Student: A loop lysine, just past a helix, marks this site on the bacterial cytoplasmic chaperone TorD. Our binder is an antibody Fv, numbered sequentially along each chain.

Target: MVAMNTPPLQRAIEILGGQSALARACNVKQAHVWNWLHRAKKVPAEQVITIETATKGLVTRSDLRPDIYPPENRRTTERCHA

Starting design: VH: QVQLQESGPGLVKPSETLSLTCTVSGFSVSDHSWHWVRQAPGKGLEWLGVILDDGNPIYNTPFTSRLTISVDTSKNQFSLKLSSVTAADTAVYYCARNLNSALDHWGQGTLVTVSS VL: EIVLTQSPDFQSVTPKEKVTITCRASQSMYSKFHWYQQKPDQSPKLLIKHTSTLASGIPSRFSGSGSGTDFTLTINSLEAEDAATYYCQQVTLKQDTFGQGTKLEIK

This is the structural model for those sequences.
Amino acid sequence: MVAMNTPPLQRAIEILGGQSALARACNVKQAHVWNWLHRAKKVPAEQVITIETATKGLVTRSDLRPDIYPPENRRTTERCHA
Amino acid sequence: QVQLQESGPGLVKPSETLSLTCTVSGFSVSDHSWHWVRQAPGKGLEWLGVILDDGNPIYNTPFTSRLTISVDTSKNQFSLKLSSVTAADTAVYYCARNLNSALDHWGQGTLVTVSS
Amino acid sequence: EIVLTQSPDFQSVTPKEKVTITCRASQSMYSKFHWYQQKPDQSPKLLIKHTSTLASGIPSRFSGSGSGTDFTLTINSLEAEDAATYYCQQVTLKQDTFGQGTKLEIK
Repeated sequence: MVAMNTPPLQRAIEILGGQSALARACNVKQAHVWNWLHRAKKVPAEQVITIETATKGLVTRSDLRPDIYPPENRRTTERCHA
Repeated sequence: QVQLQESGPGLVKPSETLSLTCTVSGFSVSDHSWHWVRQAPGKGLEWLGVILDDGNPIYNTPFTSRLTISVDTSKNQFSLKLSSVTAADTAVYYCARNLNSALDHWGQGTLVTVSS
Repeated sequence: EIVLTQSPDFQSVTPKEKVTITCRASQSMYSKFHWYQQKPDQSPKLLIKHTSTLASGIPSRFSGSGSGTDFTLTINSLEAEDAATYYCQQVTLKQDTFGQGTKLEIK
């Protein structure tokens, strides 16, 4: 059982069955995925939606790149009248 | 506002193909993944399958030989075809939107009865 | 094959009481877990997503928790409008599975 605090790209790799499987989903070479994981430490912006789709939304765009895709627009504070 | 509406014949004869369409308003059908779920009278929810926003479907195992889910982007619709139906396929059929794996919008449902 | 088992199947409850519904998955996997409410003659409605996050418009008396194979929906101080059937859902890469449902009625 993998803890939900596993980095999102690592979770996507494990869900899809390995770095080569994620590379195929993204139409890149396995070496690119290794670089994202170990060197860049982030998913390229142009691959974020592809990975979300390939995982059937189990790893979301907001999980992968919260700097680009913040969480859903609904805010809890908007429901609390000040 | 996102709205989903199922449509299709309410009565289908055994051995024929059940065909339903979900019309999507408020979003482009190509921007999301879409599910079909059914509920036999007095029974629980049964997942049938999903079509992903890249056009690839995933079907629940018992239905892989009979089920087709497809998208028509020009009409902003997605559809279900279930072949070789029997009385066991009598159910309310729902379409639903996938948001981060959850089904956050559902159509009102349409009853399909399989009977001679 | 993944099976979700809810408990109880049915419960008759008094208003303002705390209600707990459990859902147990037959397998633990990479997955997401959600709860839905379905009132008679209505479509299901998303209640709780991702184990514990309330869906839009859902009152704070609803809460969710769990991990691994064991998940819980709690209604703190039940209201009459909460009479409904509740379904849990587990989502994996290849399969969505629903529990069999828990019907709540008001005494």

Tutor: Every structure and outcome here is computed from a predicted interface, and none is measured.

Student: What happens to binding if we go with heavy-chain p.Asp54Asn/p.Leu99Phe?

Tutor: Predicted binding improves greatly. The start has no reliable placement, whereas heavy-chain Asn54 in CDR-H2 now rests against target Thr53, and Phe99 in CDR-H3 grazes target Glu72. Removing a charge may help, but either substitution could be responsible. This becomes the reference.

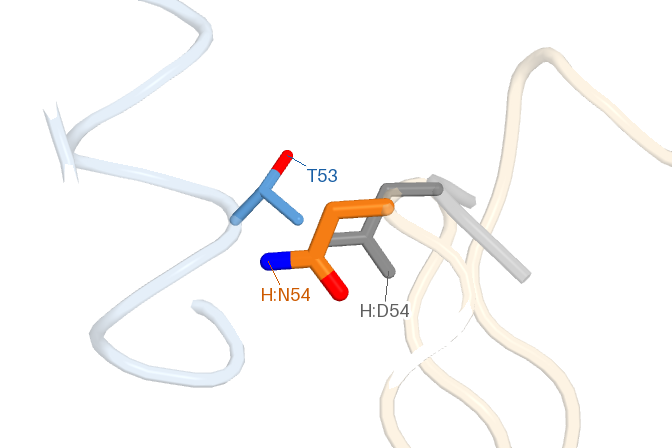
Heavy-chain p.Asp54Asn beside target Thr53, with the old side chain gray, the new one orange and the target blue. The close-ups each come from a single predicted structure, whose polar contacts are dashed; the description keeps to bonds found in a majority of the models.

Student: Does heavy-chain p.Asn100Leu with light-chain p.Gln95Trp compromise binding relative to the reference?

Tutor: Yes, severely, in the prediction. Heavy-chain position 100 still lies against target Thr60, light-chain position 95 still skims target Lys56, and light-chain Tyr30 gains target Val2. These contacts don't explain the drop.

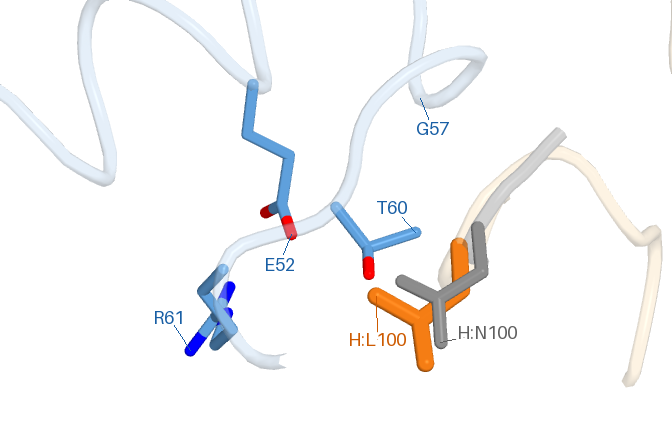
Heavy-chain p.Asn100Leu near target Glu52, Gly57 and Thr60.

Student: Would heavy-chain p.Asn100Leu with light-chain p.Tyr30Gln bind better or worse?

Tutor: Worse than the reference, as modelled. Light-chain Gln30 in CDR-L1 keeps target Ile15 and hydrogen-bonds to Glu14. Heavy-chain Leu100 stays on target Thr60, and heavy-chain Ser101 settles against target Gly57. Both leucine variants lose, hinting that position 100 prefers polarity, though neither isolates it.

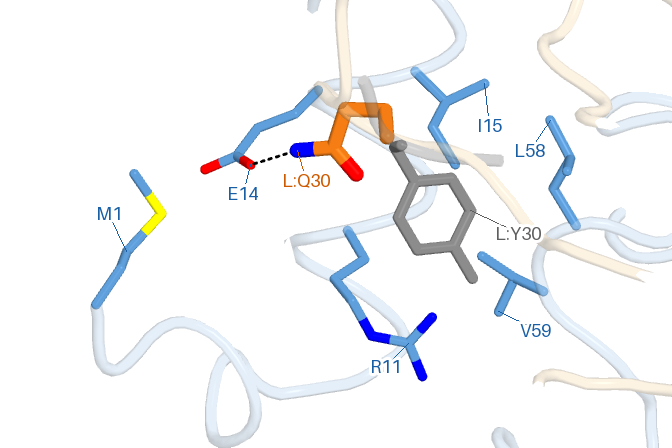
Light-chain p.Tyr30Gln near target Arg11, Glu14 and Ile15.

Student: Would switching to heavy-chain p.Asn54Glu with light-chain p.Ser31Gly improve our hit?

Tutor: No, a large predicted setback. In the reference, heavy-chain Asn54 meets target Thr53 and light-chain Ser31 brushes target Leu58; the variant has no dependable pose. An acid at 54 may be unwelcome, or glycine may loosen CDR-L1.

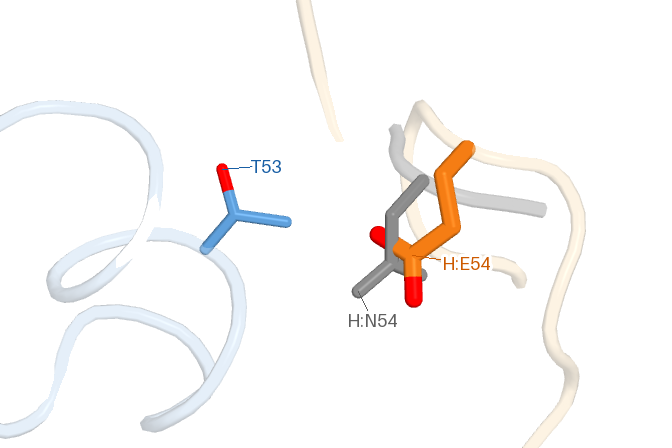
Heavy-chain p.Asn54Glu laid onto the reference pose beside target Thr53.

Student: Tell me what light-chain p.Tyr30Val/p.Ser31Asp does to affinity.

Tutor: It leaves predicted affinity about unchanged, so the reference stays. The pose shifts: light-chain position 30 trades target Ile15 for Val2, and position 31 sits more firmly on target Leu58. Heavy-chain Asp53 loses its hydrogen bond to target Thr53, while heavy-chain Asn98 gains one to the backbone of that loop lysine, Lys56. These exchanges plausibly cancel.

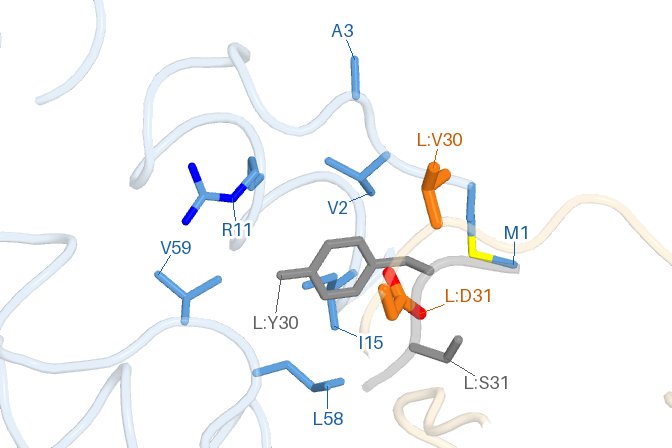
Light-chain p.Tyr30Val/p.Ser31Asp near target Val2, Ile15 and Leu58.

Student: How does light-chain p.Tyr30Arg/p.Lys32Leu look for binding?

Tutor: Very poor; predicted binding deteriorates sharply. The original tyrosine and lysine lean on target Ile15 and Leu58 respectively, and without them the antibody cannot be placed confidently. Arginine may be a poor substitute for a ring against isoleucine.

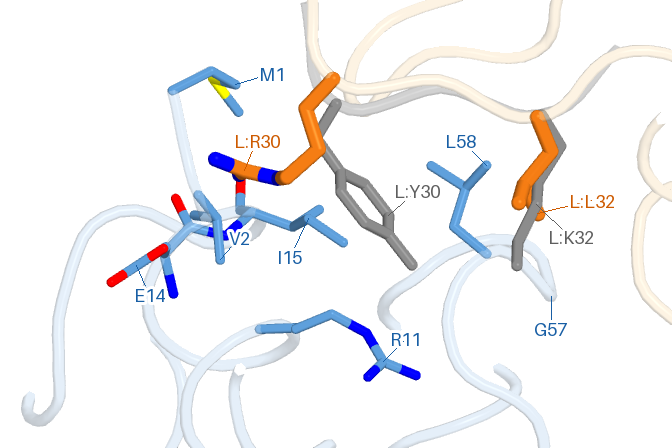
Light-chain p.Tyr30Arg/p.Lys32Leu laid onto the reference pose near target Ile15 and Leu58.

Student: What happens with heavy-chain p.Ser101Arg and light-chain p.Thr92Arg?

Tutor: Modelled binding gets much weaker, with no trustworthy pose. In the reference, heavy-chain Ser101 skims target Lys56, Gly57 and Leu58, while light-chain Thr92 in CDR-L3 makes a backbone hydrogen bond to that lysine. Two bulky cations may crowd the loop and repel its charge.

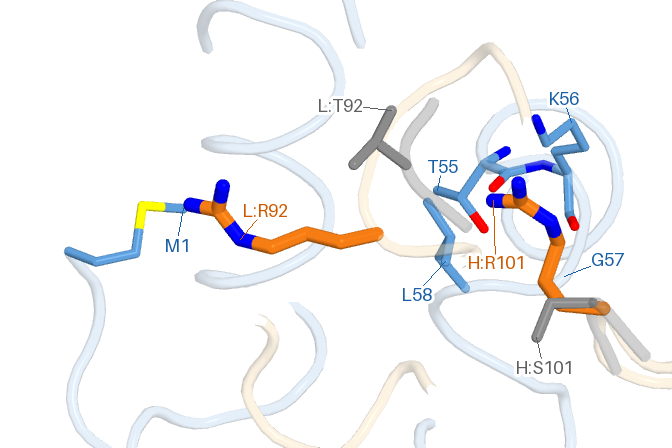
Heavy-chain p.Ser101Arg and light-chain p.Thr92Arg laid onto the reference pose near target Lys56, Gly57 and Leu58.

Student: Does heavy-chain p.Asn100Arg with light-chain p.Leu93Ile compromise binding?

Tutor: No, it roughly matches the reference in the prediction, and isn't carried forward. In a shifted pose, heavy-chain Arg100 keeps target Thr60 and adds a salt bridge to Glu72. Light-chain Ile93 keeps target Ile15 and Thr55 but loses the backbone hydrogen bond to Lys56, which heavy-chain Ile58 now contacts. Gains seem to offset the loss.

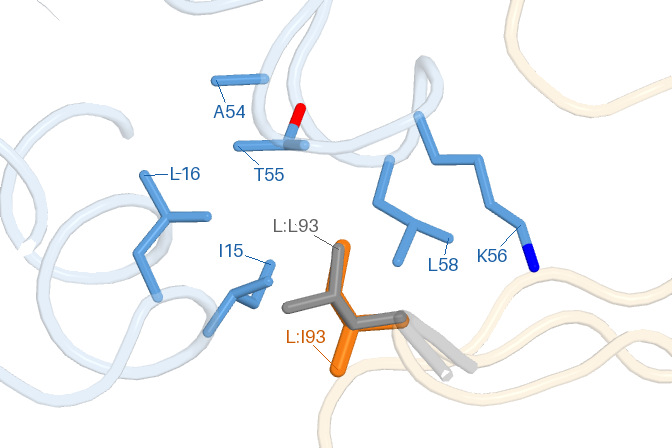
Light-chain p.Leu93Ile near target Ile15, Thr55 and Lys56.

Student: Would light-chain p.Lys49Thr/p.Leu93Val bind better or worse?

Tutor: Far worse, by prediction. Light-chain framework position 49 loses its salt bridge to target Glu72. Light-chain Val93 retains leucine's packing but drops the backbone bond to target Lys56. The pose moves, bringing heavy-chain Leu52 and Ile58 onto target Thr53 and Lys56, apparently too little to replace those polar links.

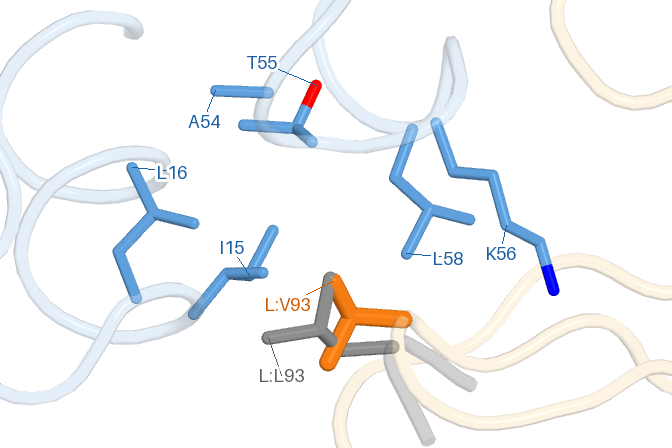
Light-chain p.Leu93Val near target Ile15, Thr55 and Lys56.

Student: Would swapping the reference for heavy-chain p.Asp53Ser/p.Ser101Thr improve our hit?

Tutor: Yes, a predicted improvement. Heavy-chain Ser53 keeps the hydrogen bond to target Thr53, with less packing. Heavy-chain Thr101 nestles against target Gly57 and Leu58, which serine only grazes, although light-chain Val91 eases off that leucine. Threonine's extra methyl may fill a gap, or shedding the acid may help. This is the new reference.

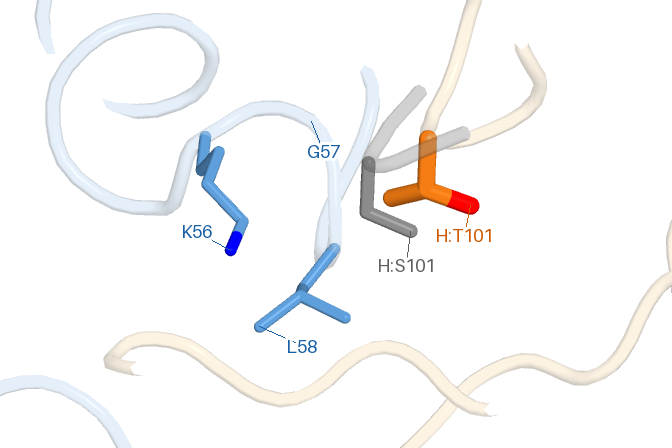
Heavy-chain p.Ser101Thr beside target Lys56, Gly57 and Leu58.

Student: Tell me what heavy-chain p.Phe99Asn with light-chain p.Lys32Leu does to affinity.

Tutor: It lowers computed affinity greatly, leaving the pose uncertain. Heavy-chain Phe99 only brushes target Glu72, whereas light-chain Lys32 lies against target Leu58. Lysine may suit that spot by offering both a hydrocarbon stem and a charged tip, but its effect isn't isolated.

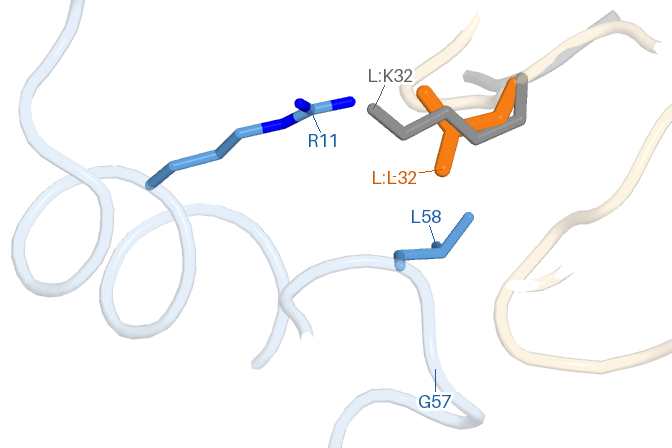
Light-chain p.Lys32Leu near target Arg11, Gly57 and Leu58.

Student: How does light-chain p.Val91Asp/p.Thr92Tyr look?

Tutor: Very poor; expected binding falls steeply, and no convincing pose emerges. Light-chain Val91 lightly touches target Lys56 and Leu58, so aspartate may bury a charge there. Tyrosine may disturb the backbone bond from light-chain position 92 to target Lys56.

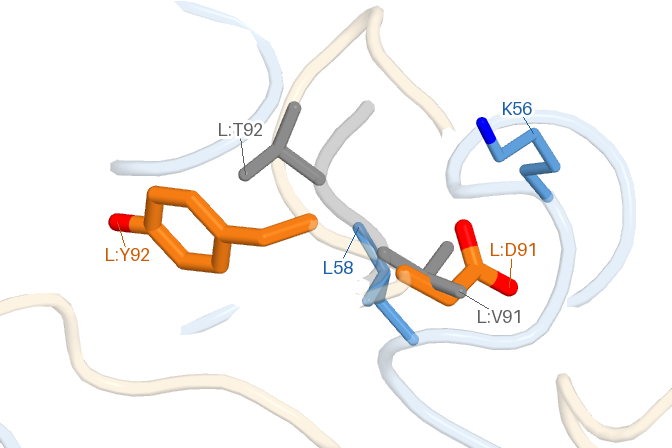
Light-chain p.Val91Asp/p.Thr92Tyr laid onto the reference pose near target Lys56 and Leu58.

Student: What happens if we go with heavy-chain p.Thr101Tyr and light-chain p.Ser31Asp?

Tutor: Predicted binding gets much weaker. Heavy-chain Tyr101 keeps target Gly57, gives up Leu58, reaches Thr60 and hydrogen-bonds to Glu52. The pose shifts, and heavy-chain Asn100 loses target Thr60. Light-chain position 31 still just grazes target Leu58, so tyrosine's bulk seems the likelier cause.

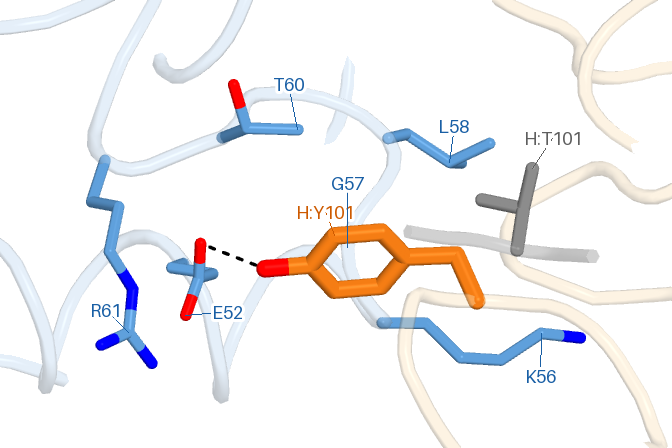
Heavy-chain p.Thr101Tyr near target Glu52, Gly57, Leu58 and Thr60.

Student: Does light-chain p.Lys32Trp/p.Gln95Trp compromise binding?

Tutor: Yes, heavily, as modelled, with no reliable placement. The original lysine rests on target Leu58 and the glutamine skims target Lys56; large indole rings may not fit there.

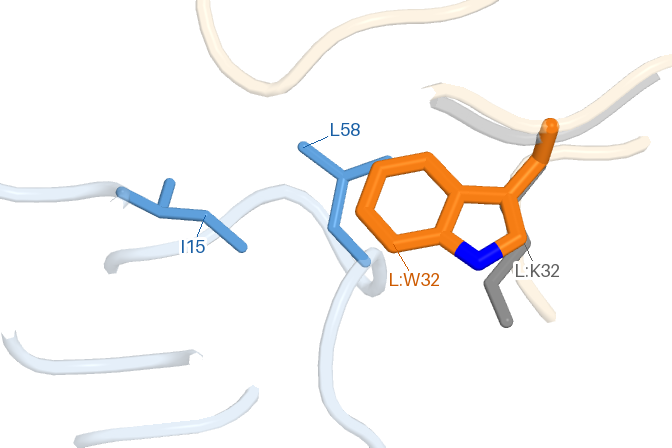
Light-chain p.Lys32Trp laid onto the reference pose near target Ile15 and Leu58.

Student: Would heavy-chain p.Asn54Asp with light-chain p.Lys94Arg bind better or worse?

Tutor: Worse than the reference, by prediction. Heavy-chain position 54 still meets target Thr53, and light-chain position 94 still brushes target Lys56. The contacts offer no explanation, though an acid at 54 again accompanies a poorer design.

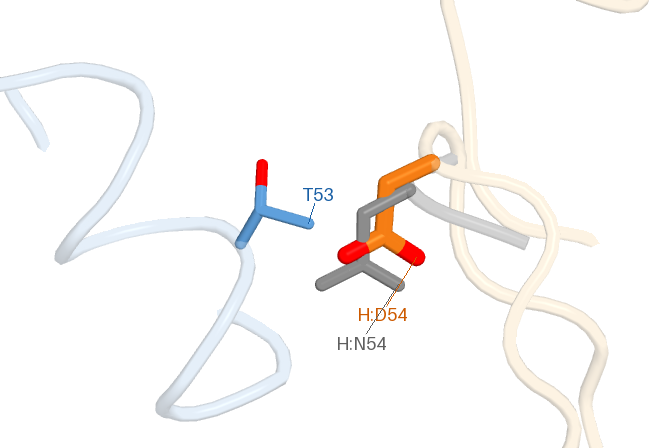
Heavy-chain p.Asn54Asp beside target Thr53.

Student: Which design ranks highest overall?

Tutor: Heavy-chain p.Asp53Ser/p.Asp54Asn/p.Leu99Phe/p.Ser101Thr, with the light chain unchanged. Its predicted binding is far better than the start's, and its interface is modelled with moderate confidence.

Sequence: VH: QVQLQESGPGLVKPSETLSLTCTVSGFSVSDHSWHWVRQAPGKGLEWLGVILSNGNPIYNTPFTSRLTISVDTSKNQFSLKLSSVTAADTAVYYCARNFNTALDHWGQGTLVTVSS VL: EIVLTQSPDFQSVTPKEKVTITCRASQSMYSKFHWYQQKPDQSPKLLIKHTSTLASGIPSRFSGSGSGTDFTLTINSLEAEDAATYYCQQVTLKQDTFGQGTKLEIK

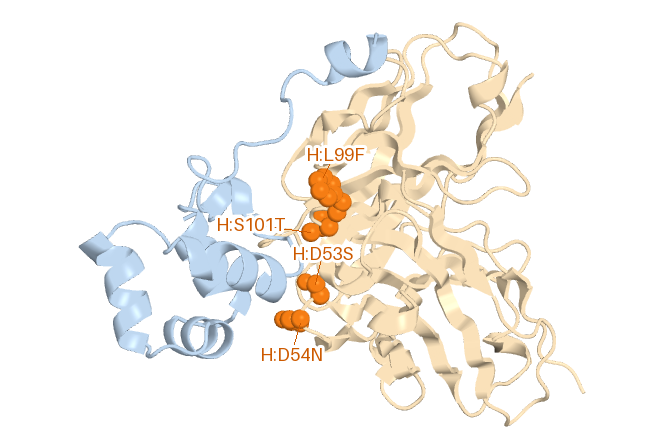
The whole final complex, with the target pale blue, the binder pale orange and side chains differing from the start as orange spheres.

Student: So what does this target want from a binder?

Tutor: The predictions favor surrounding target Lys56 with an acid, light-chain Asp96, backbone hydrogen bonds from light-chain Thr92 and Leu93, and packing from heavy-chain Leu52. Target Ile15 takes hydrophobic contact from light-chain Leu93 and Tyr30, which also hydrogen-bonds to target Glu14. Light-chain Lys32 covers target Leu58, and light-chain Lys49 pairs with target Glu72.

On the heavy chain, they favor neutral polar residues at 53 and 54 beside target Thr53, a polar residue at 100 against target Thr60, and a compact threonine at 101 against target Gly57 and Leu58. Because the substitutions come in pairs, individual preferences remain inferences. Still, the predictions argue against acids at heavy-chain 54, bulk at heavy-chain 101 or light-chain 92 and 95, and replacing light-chain Lys32 or Lys49.